Side-chain lessons from a minibinder for a SWIM zinc finger protein

The target is a SWIM zinc finger protein from Bacillota, or possibly one domain of it: MGIVDISSHKSVWRGLEYYKQNKVVSYKENKDGTYEGIVEGSGNENYRVHLDMAHPRKSTCNCPMADGRMVICKHIVAVSFCVDESEAERFKNEKTRYSSEEDERRSKKYDKYIRYARSLPKSALCEAYAEIMVELDELKLKSK

The starting minibinder: DQKEFARLFIKYMILSSELSKEMREAEENGGMSPQQDRFIDMLYNMMDDTFDEMVDVHDRINQ

A model of the two together, with the target as the first chain:
């Protein structure tokens, strides 16, 4: 079971984007088969990754999300794609079909929710659409 | 509860569409600005929260 298989969909997708944008500044293999990597962050900072492909949960990163935790962040995933380019190419070509066990459980619930939503009054759905679009417009103003 | 579910379902669909648009723009531009990076993270978090609320509301309706 590799890094991608134990990572959240969010971390894998973000890691792939970082890999594609060449955010992995450098990496090297250690004598024991682990890797050290340097990954550019979203600001002017770089983060240090220790990647253990044989024991993925031992991998670490000093970014705020992962530092001092057992969390697979996007930076760890990005380094893993540099190390295993065939996995990166596989995910690029099949990203909409990639699914963890959690993604599969969520998808089954979503199918049920689509069917339920179709049974609701159109007026309720239209009203909801208008309200949410106003909220999204306000959110975009605040985030810019 | 039906109106609340309608709102959450529509919110989830709209957020998903917005996320797809941002991801497409990032691919076309060959990267993300720091602002877009943070906005995409926010959209993901909002979608997760919205989905969890949908589960709760749906369960109340079909208890």
């Amino acid at each position: 079971m590799g890094i991608v298989d134990i990572s959240s969909h969010k971390s894998v997708w973000r890691g792939l984007e970082y890999y594609k944008q060449n955010k992995v500044v450098s990496y090297k293999e250690n004598k024991d088969g682990t890797y050290e990597g340097i990954v550019e962050g979203s600001g002017n900072e770089n983060y240090r990754v220790h990647l253990d492909m044989a024991h993925p949960r031992k991998s670490t990163c000093n970014c705020p999300m992962a530092d001092g935790r057992m969390v697979i962040c996007k930076h760890i995933v990005a380094v893993s794609f540099c190390v295993d380019e065939s996995e990166a190419e596989r995910f690029k070509n099949e990203k909409t079909r990639y699914s963890s066990e959690e993604d599969e459980r969520r998808s089954k619930k979503y199918d049920k929710y689509i069917r339920y939503a179709r049974s609701l009054p159109k007026s309720a759905l239209c009203e909801a659409y208008a309200e949410i679009m106003v909220e999204l417009d306000e959110l975009k103003l605040k985030s810019k | 509860d039906q109106k609340e579910f309608a709102r959450l379902f529509i919110k989830y669909m709209i957020l998903s569409s917005e996320l797809s648009k941002e991801m497409r723009e990032a691919e076309e531009n060959g990267g993300m600005s720091p602002q877009q990076d943070r906005f995409i993270d926010m959209l993901y978090n909002m979608m997760d929260d919205t989905f969890d609320e949908m589960v709760d509301v749906h369960d109340r309706i079909n208890q």

The structures here are computed rather than measured, so read every effect on binding as a prediction.

The first design makes the binder edits Phe5Met, Glu18Asp and Tyr44Arg, and predicted binding is far weaker. Originally, Phe5 rests against target Tyr113 and Tyr116, Glu18 forms a salt bridge with target Lys140, and Tyr44 lies along target Lys10. An arginine beside that lysine could be repelled, but the variant cannot be placed reliably on the target, so the cause is uncertain. The starting sequence remains the working design.

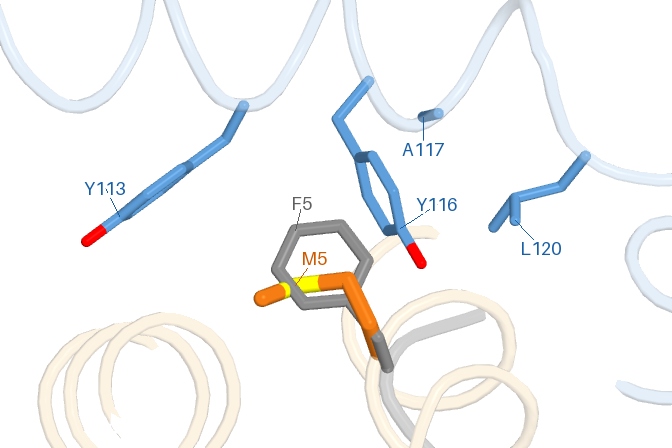
Phe5Met, with the variant laid onto the earlier pose, showing the old side chain in gray, the new one in orange, and target Tyr113, Tyr116, Ala117 and Leu120 in blue. Each close-up shows one of several predicted models, with close polar atoms joined by dashes; only those that persist from model to model count as bonds in the text.

Leu15Phe, Asn45Asp and Val55Ser give a better predicted binder. Leu15 has no consistent partner, whereas the larger phenylalanine reaches target Ile132, Leu136 and Leu139, a hydrophobic patch suited to a ring. Asp45 turns a hydrogen bond with target Lys10 into a salt bridge, and Ser55 adds a hydrogen bond to the existing contact with target Tyr113. Their contributions cannot be separated, and all three enter the working design.

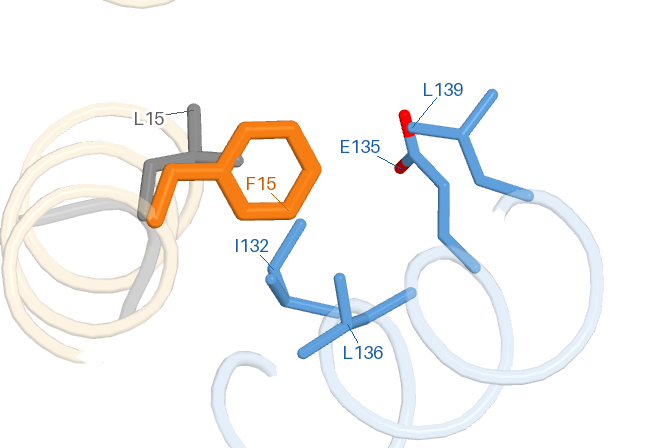
Leu15Phe beside target Ile132, Glu135, Leu136 and Leu139.

With Phe5Pro, Ile14Glu, Ala26Ile and Phe39Tyr, the design ranks far worse. Pro5 touches target Leu120 in place of Tyr113, Tyr116 and Ala117, and proline may also disturb the binder's first helix. Glu14 keeps the same target neighbors, Tyr129, Ile132 and Met133, but a charge among them is probably costly. Ile26 only grazes the target, while Tyr39 gains contact with target Leu139 and Lys140. None of the edits is kept.

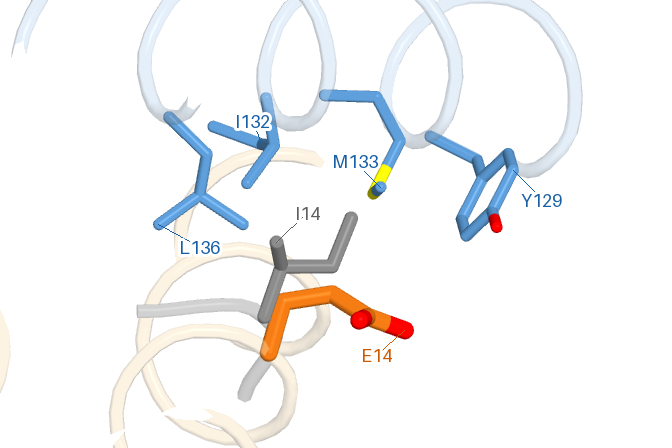
Ile14Glu among target Tyr129, Ile132, Met133 and Leu136.

The combination of Phe9Tyr, Ile14Ser and Glu27Gln is predicted to diminish binding. Tyr9 retains target Ile114 and Ala117 but loses Tyr110 and Tyr113, suggesting that its hydroxyl fits awkwardly. Small, polar Ser14 hardly reaches the hydrophobic surface that isoleucine covers, and Gln27 gives up the salt bridge to target Lys20. The working design stays as it is.

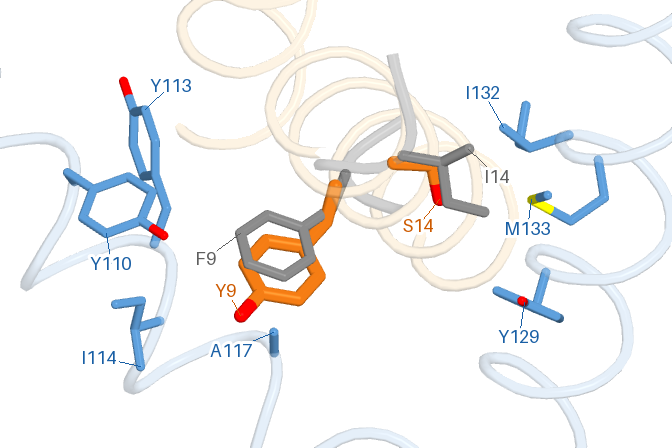
Phe9Tyr and Ile14Ser with target Tyr110, Tyr113, Ile114, Ala117, Tyr129, Ile132 and Met133.

Arg7Lys, Gly31Ala and Phe39Leu leave predicted binding about the same. Lys7 stays against target Ile132 and adds a salt bridge to target Glu131. Leu39 extends its position's contact from target Ser143 to Leu139 and Lys140 as well, while binder loop position 31 skims target Gln21 either way. Binder Met23 loses target Trp13, which might offset the gains. These edits are left behind.

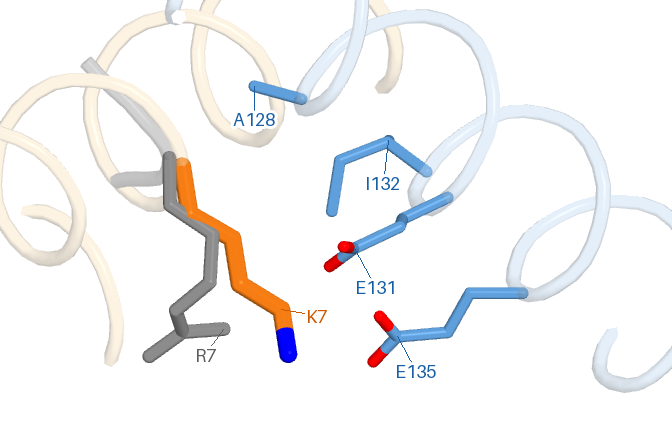
Arg7Lys near target Ala128, Glu131, Ile132 and Glu135.

A design carrying Ile14Val, Glu18Gln and Gly31Gln ranks about level with the working design and is not adopted. Valine preserves the contacts with target Tyr129, Ile132 and Met133. Set beside the glutamate and serine variants, this suggests that binder position 14 needs hydrophobic character more than an exact shape. Gln18 keeps target Leu136 but loses the salt bridge to Lys140 with no evident net cost, and Gln31 stays at the fringe.

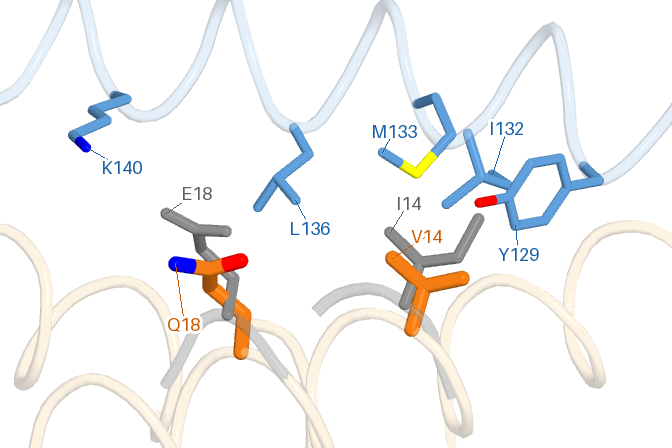
Ile14Val and Glu18Gln facing target Tyr129, Ile132, Met133, Leu136 and Lys140.

After Met32Ala, Tyr44Phe and His58Tyr, predicted binding is essentially unchanged. Ala32 gives up methionine's packing against target Tyr18 and Gln21. Phe44 cannot hydrogen bond to target His9, but its ring still covers target Lys10 and Trp13 and now meets Arg14. Tyr58 sits where histidine does, against target Lys112, Tyr113 and Tyr116. Both ring positions appear to tolerate a different ring, though no edit is carried forward.

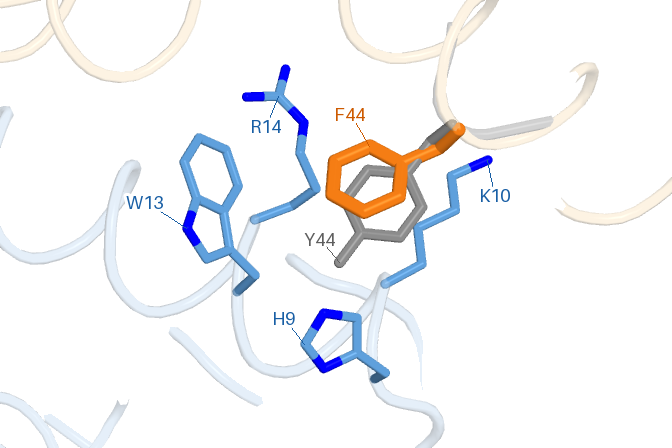
Tyr44Phe beside target His9, Lys10, Trp13 and Arg14.

Ala6Met, Ile40Glu, Asp41Tyr and Asp45Lys make a poorer predicted binder. Met6 reaches beyond target Ala124 to Ala117, Leu120 and Leu125, and Glu40 exchanges packing against target Arg14 for a salt bridge. However, Tyr41 trades salt bridges with target Arg14 and Lys74 for contact with target Met65, and Lys45 loses the pairing with target Lys10. Removing these aspartates from opposite a basic surface plausibly outweighs the gains. The set is dropped.

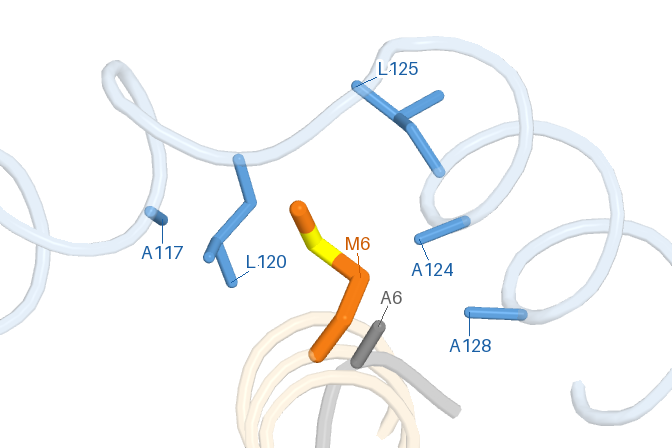
Ala6Met among target Ala117, Leu120, Ala124, Leu125 and Ala128.

With Phe39Ser, Phe51Tyr and Ile61Tyr, predicted binding is much weaker. In the working design, Phe39 touches target Ser143, Phe51 nestles among target Arg106, Lys109, Tyr110 and Tyr113, and Ile61 meets target Tyr116. An extra hydroxyl might crowd binder position 51, but no dependable pose emerges, so contacts cannot settle the matter. All three positions keep their earlier residues.

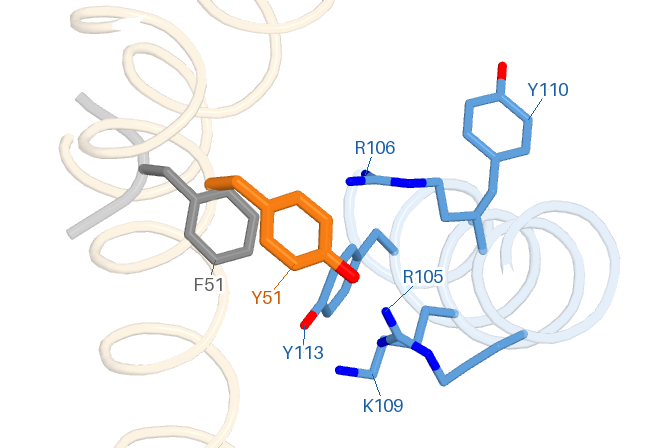
Phe51Tyr with target Arg105, Arg106, Lys109, Tyr110 and Tyr113.

Lys21Arg, Tyr44Phe and His58Phe are predicted to have little effect on binding. Arg21, like lysine, holds a positive charge near target Lys140. Phe44 again lacks the hydrogen bond to target His9, here lying against His9, Lys10 and Arg14, which supports the idea that the tyrosine hydroxyl is dispensable. Phe58 retains histidine's partners. The working design is unchanged.

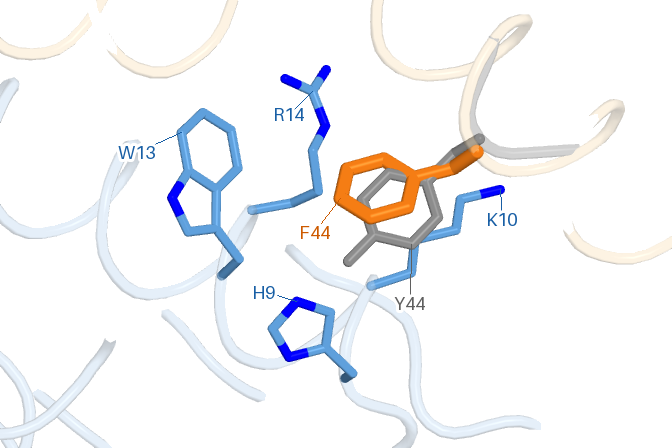
Tyr44Phe with target His9, Lys10, Trp13 and Arg14.

The design with Ser20Met, Ser55Ala and His58Phe ranks about the same. Binder position 20 has no lasting target contact with either side chain, and Phe58 again meets target Lys112, Tyr113 and Tyr116. Ala55 touches target Tyr113 without serine's hydrogen bond, so that bond is probably not essential. These edits are not retained.

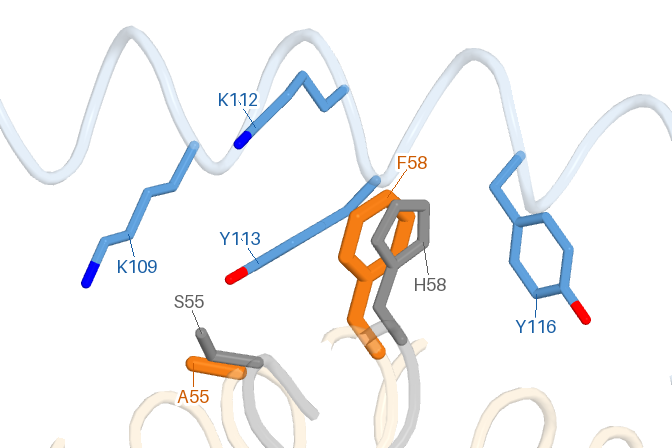
His58Phe and Ser55Ala along target Lys109, Lys112, Tyr113 and Tyr116.

Glu27Met, Met54His and Ser55Asp yield a far poorer predicted binder. The edits remove the acid that pairs with target Lys20 and alter two side chains resting on target Tyr113. Valine, serine and alanine, all accommodated at binder position 55, are uncharged, so aspartate may be ill suited beside that ring. This remains a guess, because the variant has no trustworthy placement. It is set aside.

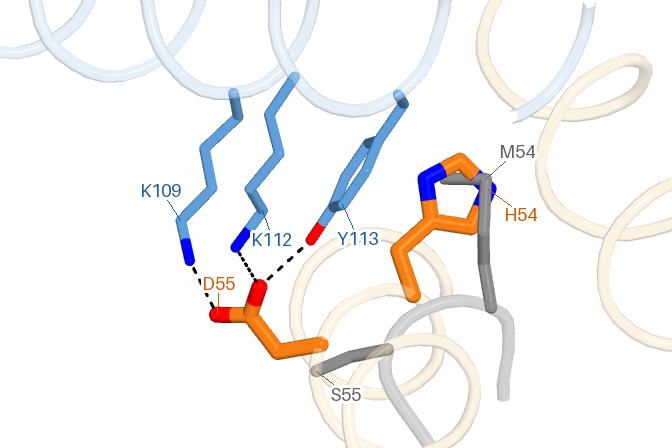
Ser55Asp and Met54His near target Lys109, Lys112 and Tyr113.

Together, Met42Arg, Leu43Ala and Tyr44Trp are predicted to boost binding. Arg42 preserves methionine's contact with target Leu139 and adds a hydrogen bond to the backbone of target Lys142. Trp44 replaces the hydrogen bond to target His9 with packing, and its broader ring may cover target His9, Lys10 and Trp13 more effectively. Ala43 scarcely meets the target. Although binder Asp41 loses its salt bridge to target Lys74, this becomes the working design.

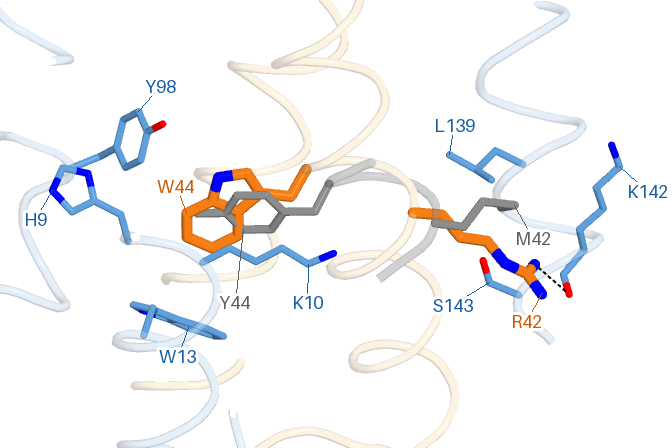
Tyr44Trp and Met42Arg with target His9, Lys10, Trp13, Leu139 and Lys142.

Adding Glu18Val, Phe39Tyr and Asp48Asn makes the design rank worse. Val18 keeps target Leu136 but loses Lys140, a loss tolerated earlier with glutamine. Tyr39 retains target Leu136, Leu139 and Lys140 and adds Ser143. Asn48 makes hydrogen bonds to target Arg106 where aspartate makes a salt bridge. That lost charge pair could matter, as could valine's low helix propensity or the added hydroxyl. None is adopted.

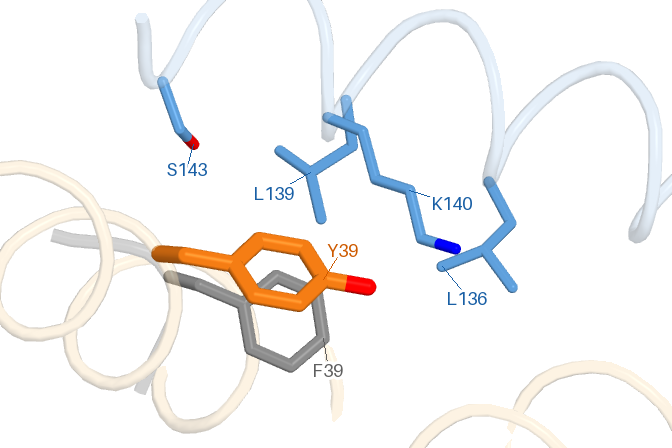
Phe39Tyr beside target Leu136, Leu139, Lys140 and Ser143.

With Phe9Val, Glu18Gln, Asp37Gln and Asp41Trp, predicted binding is weaker. Val9 holds only target Ala117, losing Tyr110, Tyr113 and Ile114, and Gln18 swaps the salt bridge to target Lys140 for a hydrogen bond. Gln37 loses its links to target Arg14 and Tyr18, while Trp41 leaves target Lys10 and Arg14 for Tyr18, Gln21 and Ser42. Binder Asp45 and Asp48 now pair with target Arg14, suggesting a shifted pose that fails to compensate. The working design stands.

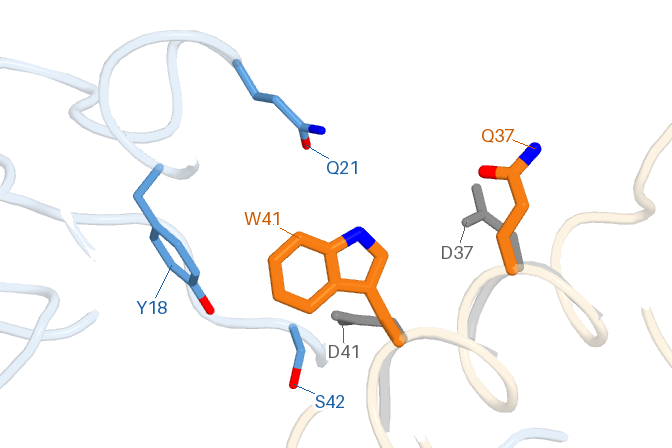
Asp41Trp and Asp37Gln near target Tyr18, Gln21 and Ser42, with the old binder laid onto the new pose.

Phe39Trp, Arg42His and Met54Gln produce a poorer predicted binder. Despite its size, Trp39 only brushes target Leu136 and Leu139, against which phenylalanine fits closely. His42 loses both target Leu139 and the hydrogen bond to the target backbone, and Gln54 offers target Tyr113 a more polar neighbor. Reduced hydrophobic cover is a reasonable explanation, and the edits are discarded.

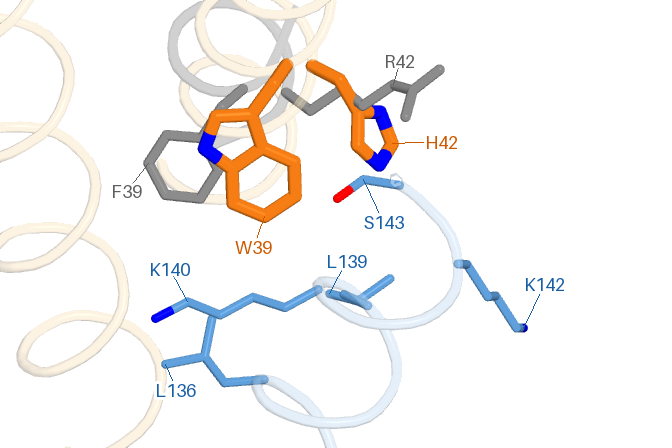
Phe39Trp and Arg42His with target Leu136, Leu139, Lys140, Lys142 and Ser143.

A design combining Lys3Gln, Ile10Phe and Met54Lys ranks worse. Gln3 touches target Ala124, where lysine only grazes Glu127. Phe10 has the same target partners as isoleucine, Leu125, Ala128, Tyr129 and Ile132, but its bulk may nudge the helix, since binder Ala6 loses target Ala124 and binder Phe9 loses target Tyr110. Lys54 no longer holds target Tyr113, another possible cost. Nothing is carried forward.

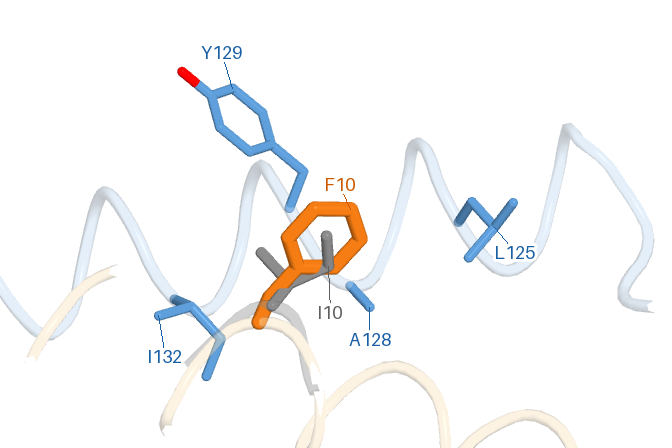
Ile10Phe among target Leu125, Ala128, Tyr129 and Ile132.

Arg7Asn, Gly31Gln and His58Ser are predicted to diminish binding. Asn7 settles against target Ala128, replacing an arginine that is only loosely engaged, and Gln31 remains peripheral, as in an earlier neutral design. Ser58 keeps target Tyr113 but no longer reaches Lys112 or Tyr116. Since histidine, tyrosine and phenylalanine all span this site, losing the ring is the likeliest cause. The working design is kept.

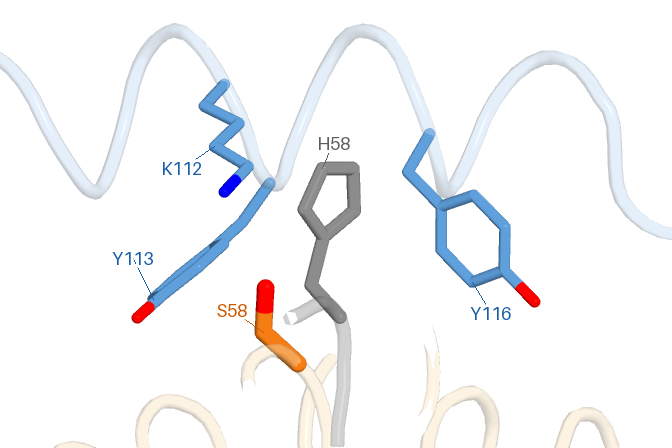
His58Ser beside target Lys112, Tyr113 and Tyr116.

With Glu18Ala, Gln35Phe, Arg42Ile and His58Phe, predicted binding is stronger. Gln35 touches only target Lys144, whereas Phe35 lies across Lys140, Ser143 and Lys144. Helix-favoring Ala18 keeps target Leu136 without the salt bridge to Lys140, and Ile42 keeps target Leu139 without arginine's hydrogen bond. Phe58 retains the same partners and appears in earlier neutral designs, so the gain more likely comes from the other edits, perhaps through added nonpolar contact. All four join the working design.

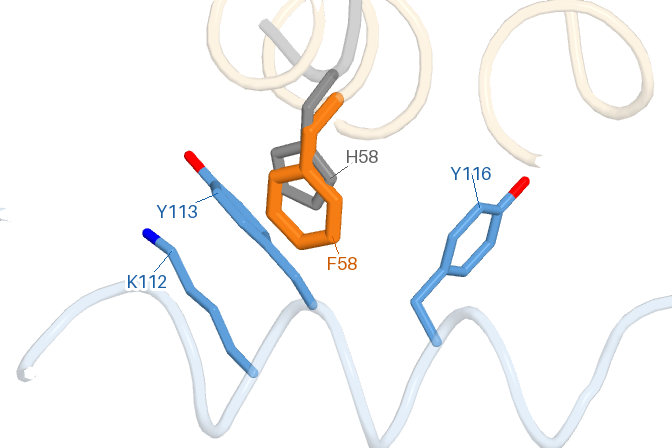
His58Phe beside target Lys112, Tyr113 and Tyr116.

This design is the best overall, ranking far better than the start, with a confidently modeled interface. Relative to the start, it carries Leu15Phe, Glu18Ala, Gln35Phe, Met42Ile, Leu43Ala, Tyr44Trp, Asn45Asp, Val55Ser and His58Phe.

Its sequence is: DQKEFARLFIKYMIFSSALSKEMREAEENGGMSPFQDRFIDIAWDMMDDTFDEMSDVFDRINQ

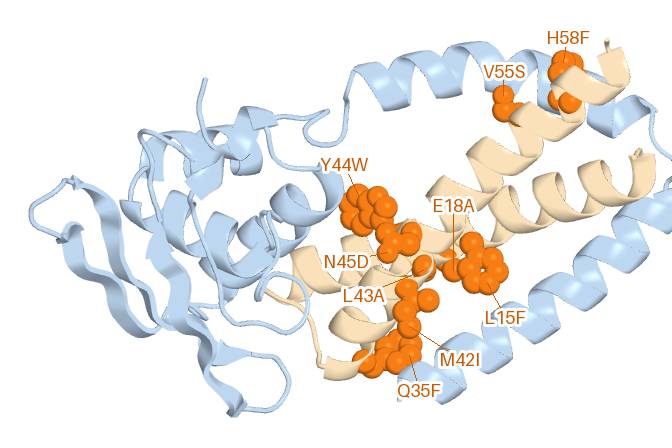
The whole final complex, with the target in pale blue, the binder in pale orange and the side chains that differ from the start as orange spheres.

The predictions favor a binder that covers the target's hydrophobic helical surfaces and meets its basic patches with acids, although grouped edits make each positional preference an inference. Along target Leu125 to Leu139, they favor aliphatic residues at binder positions 10 and 14 and phenylalanine at 15, with alanine sufficient at 18. Toward the target's C terminus, they favor phenylalanine at binder position 35, phenylalanine or leucine at 39, and a side chain at 42 that reaches target Leu139.

Around target Tyr110, Tyr113 and Tyr116, the favored binder has phenylalanines at 5, 9 and 51, methionine at 54, a small uncharged residue at 55 and a ring at 58. Another ring at 44, tryptophan in the best design, covers target His9, Lys10 and Trp13. Binder aspartates at 37, 41, 45 and 48 answer the charges of target Lys10, Arg14, Lys74 and Arg106.

The predictions disfavor removing those aspartates, placing charge on the hydrophobic faces, putting proline in the first helix, and replacing the rings at binder positions 9 and 58 with small side chains. They also caution against extra bulk where the binder already fits, as at positions 10 and 39.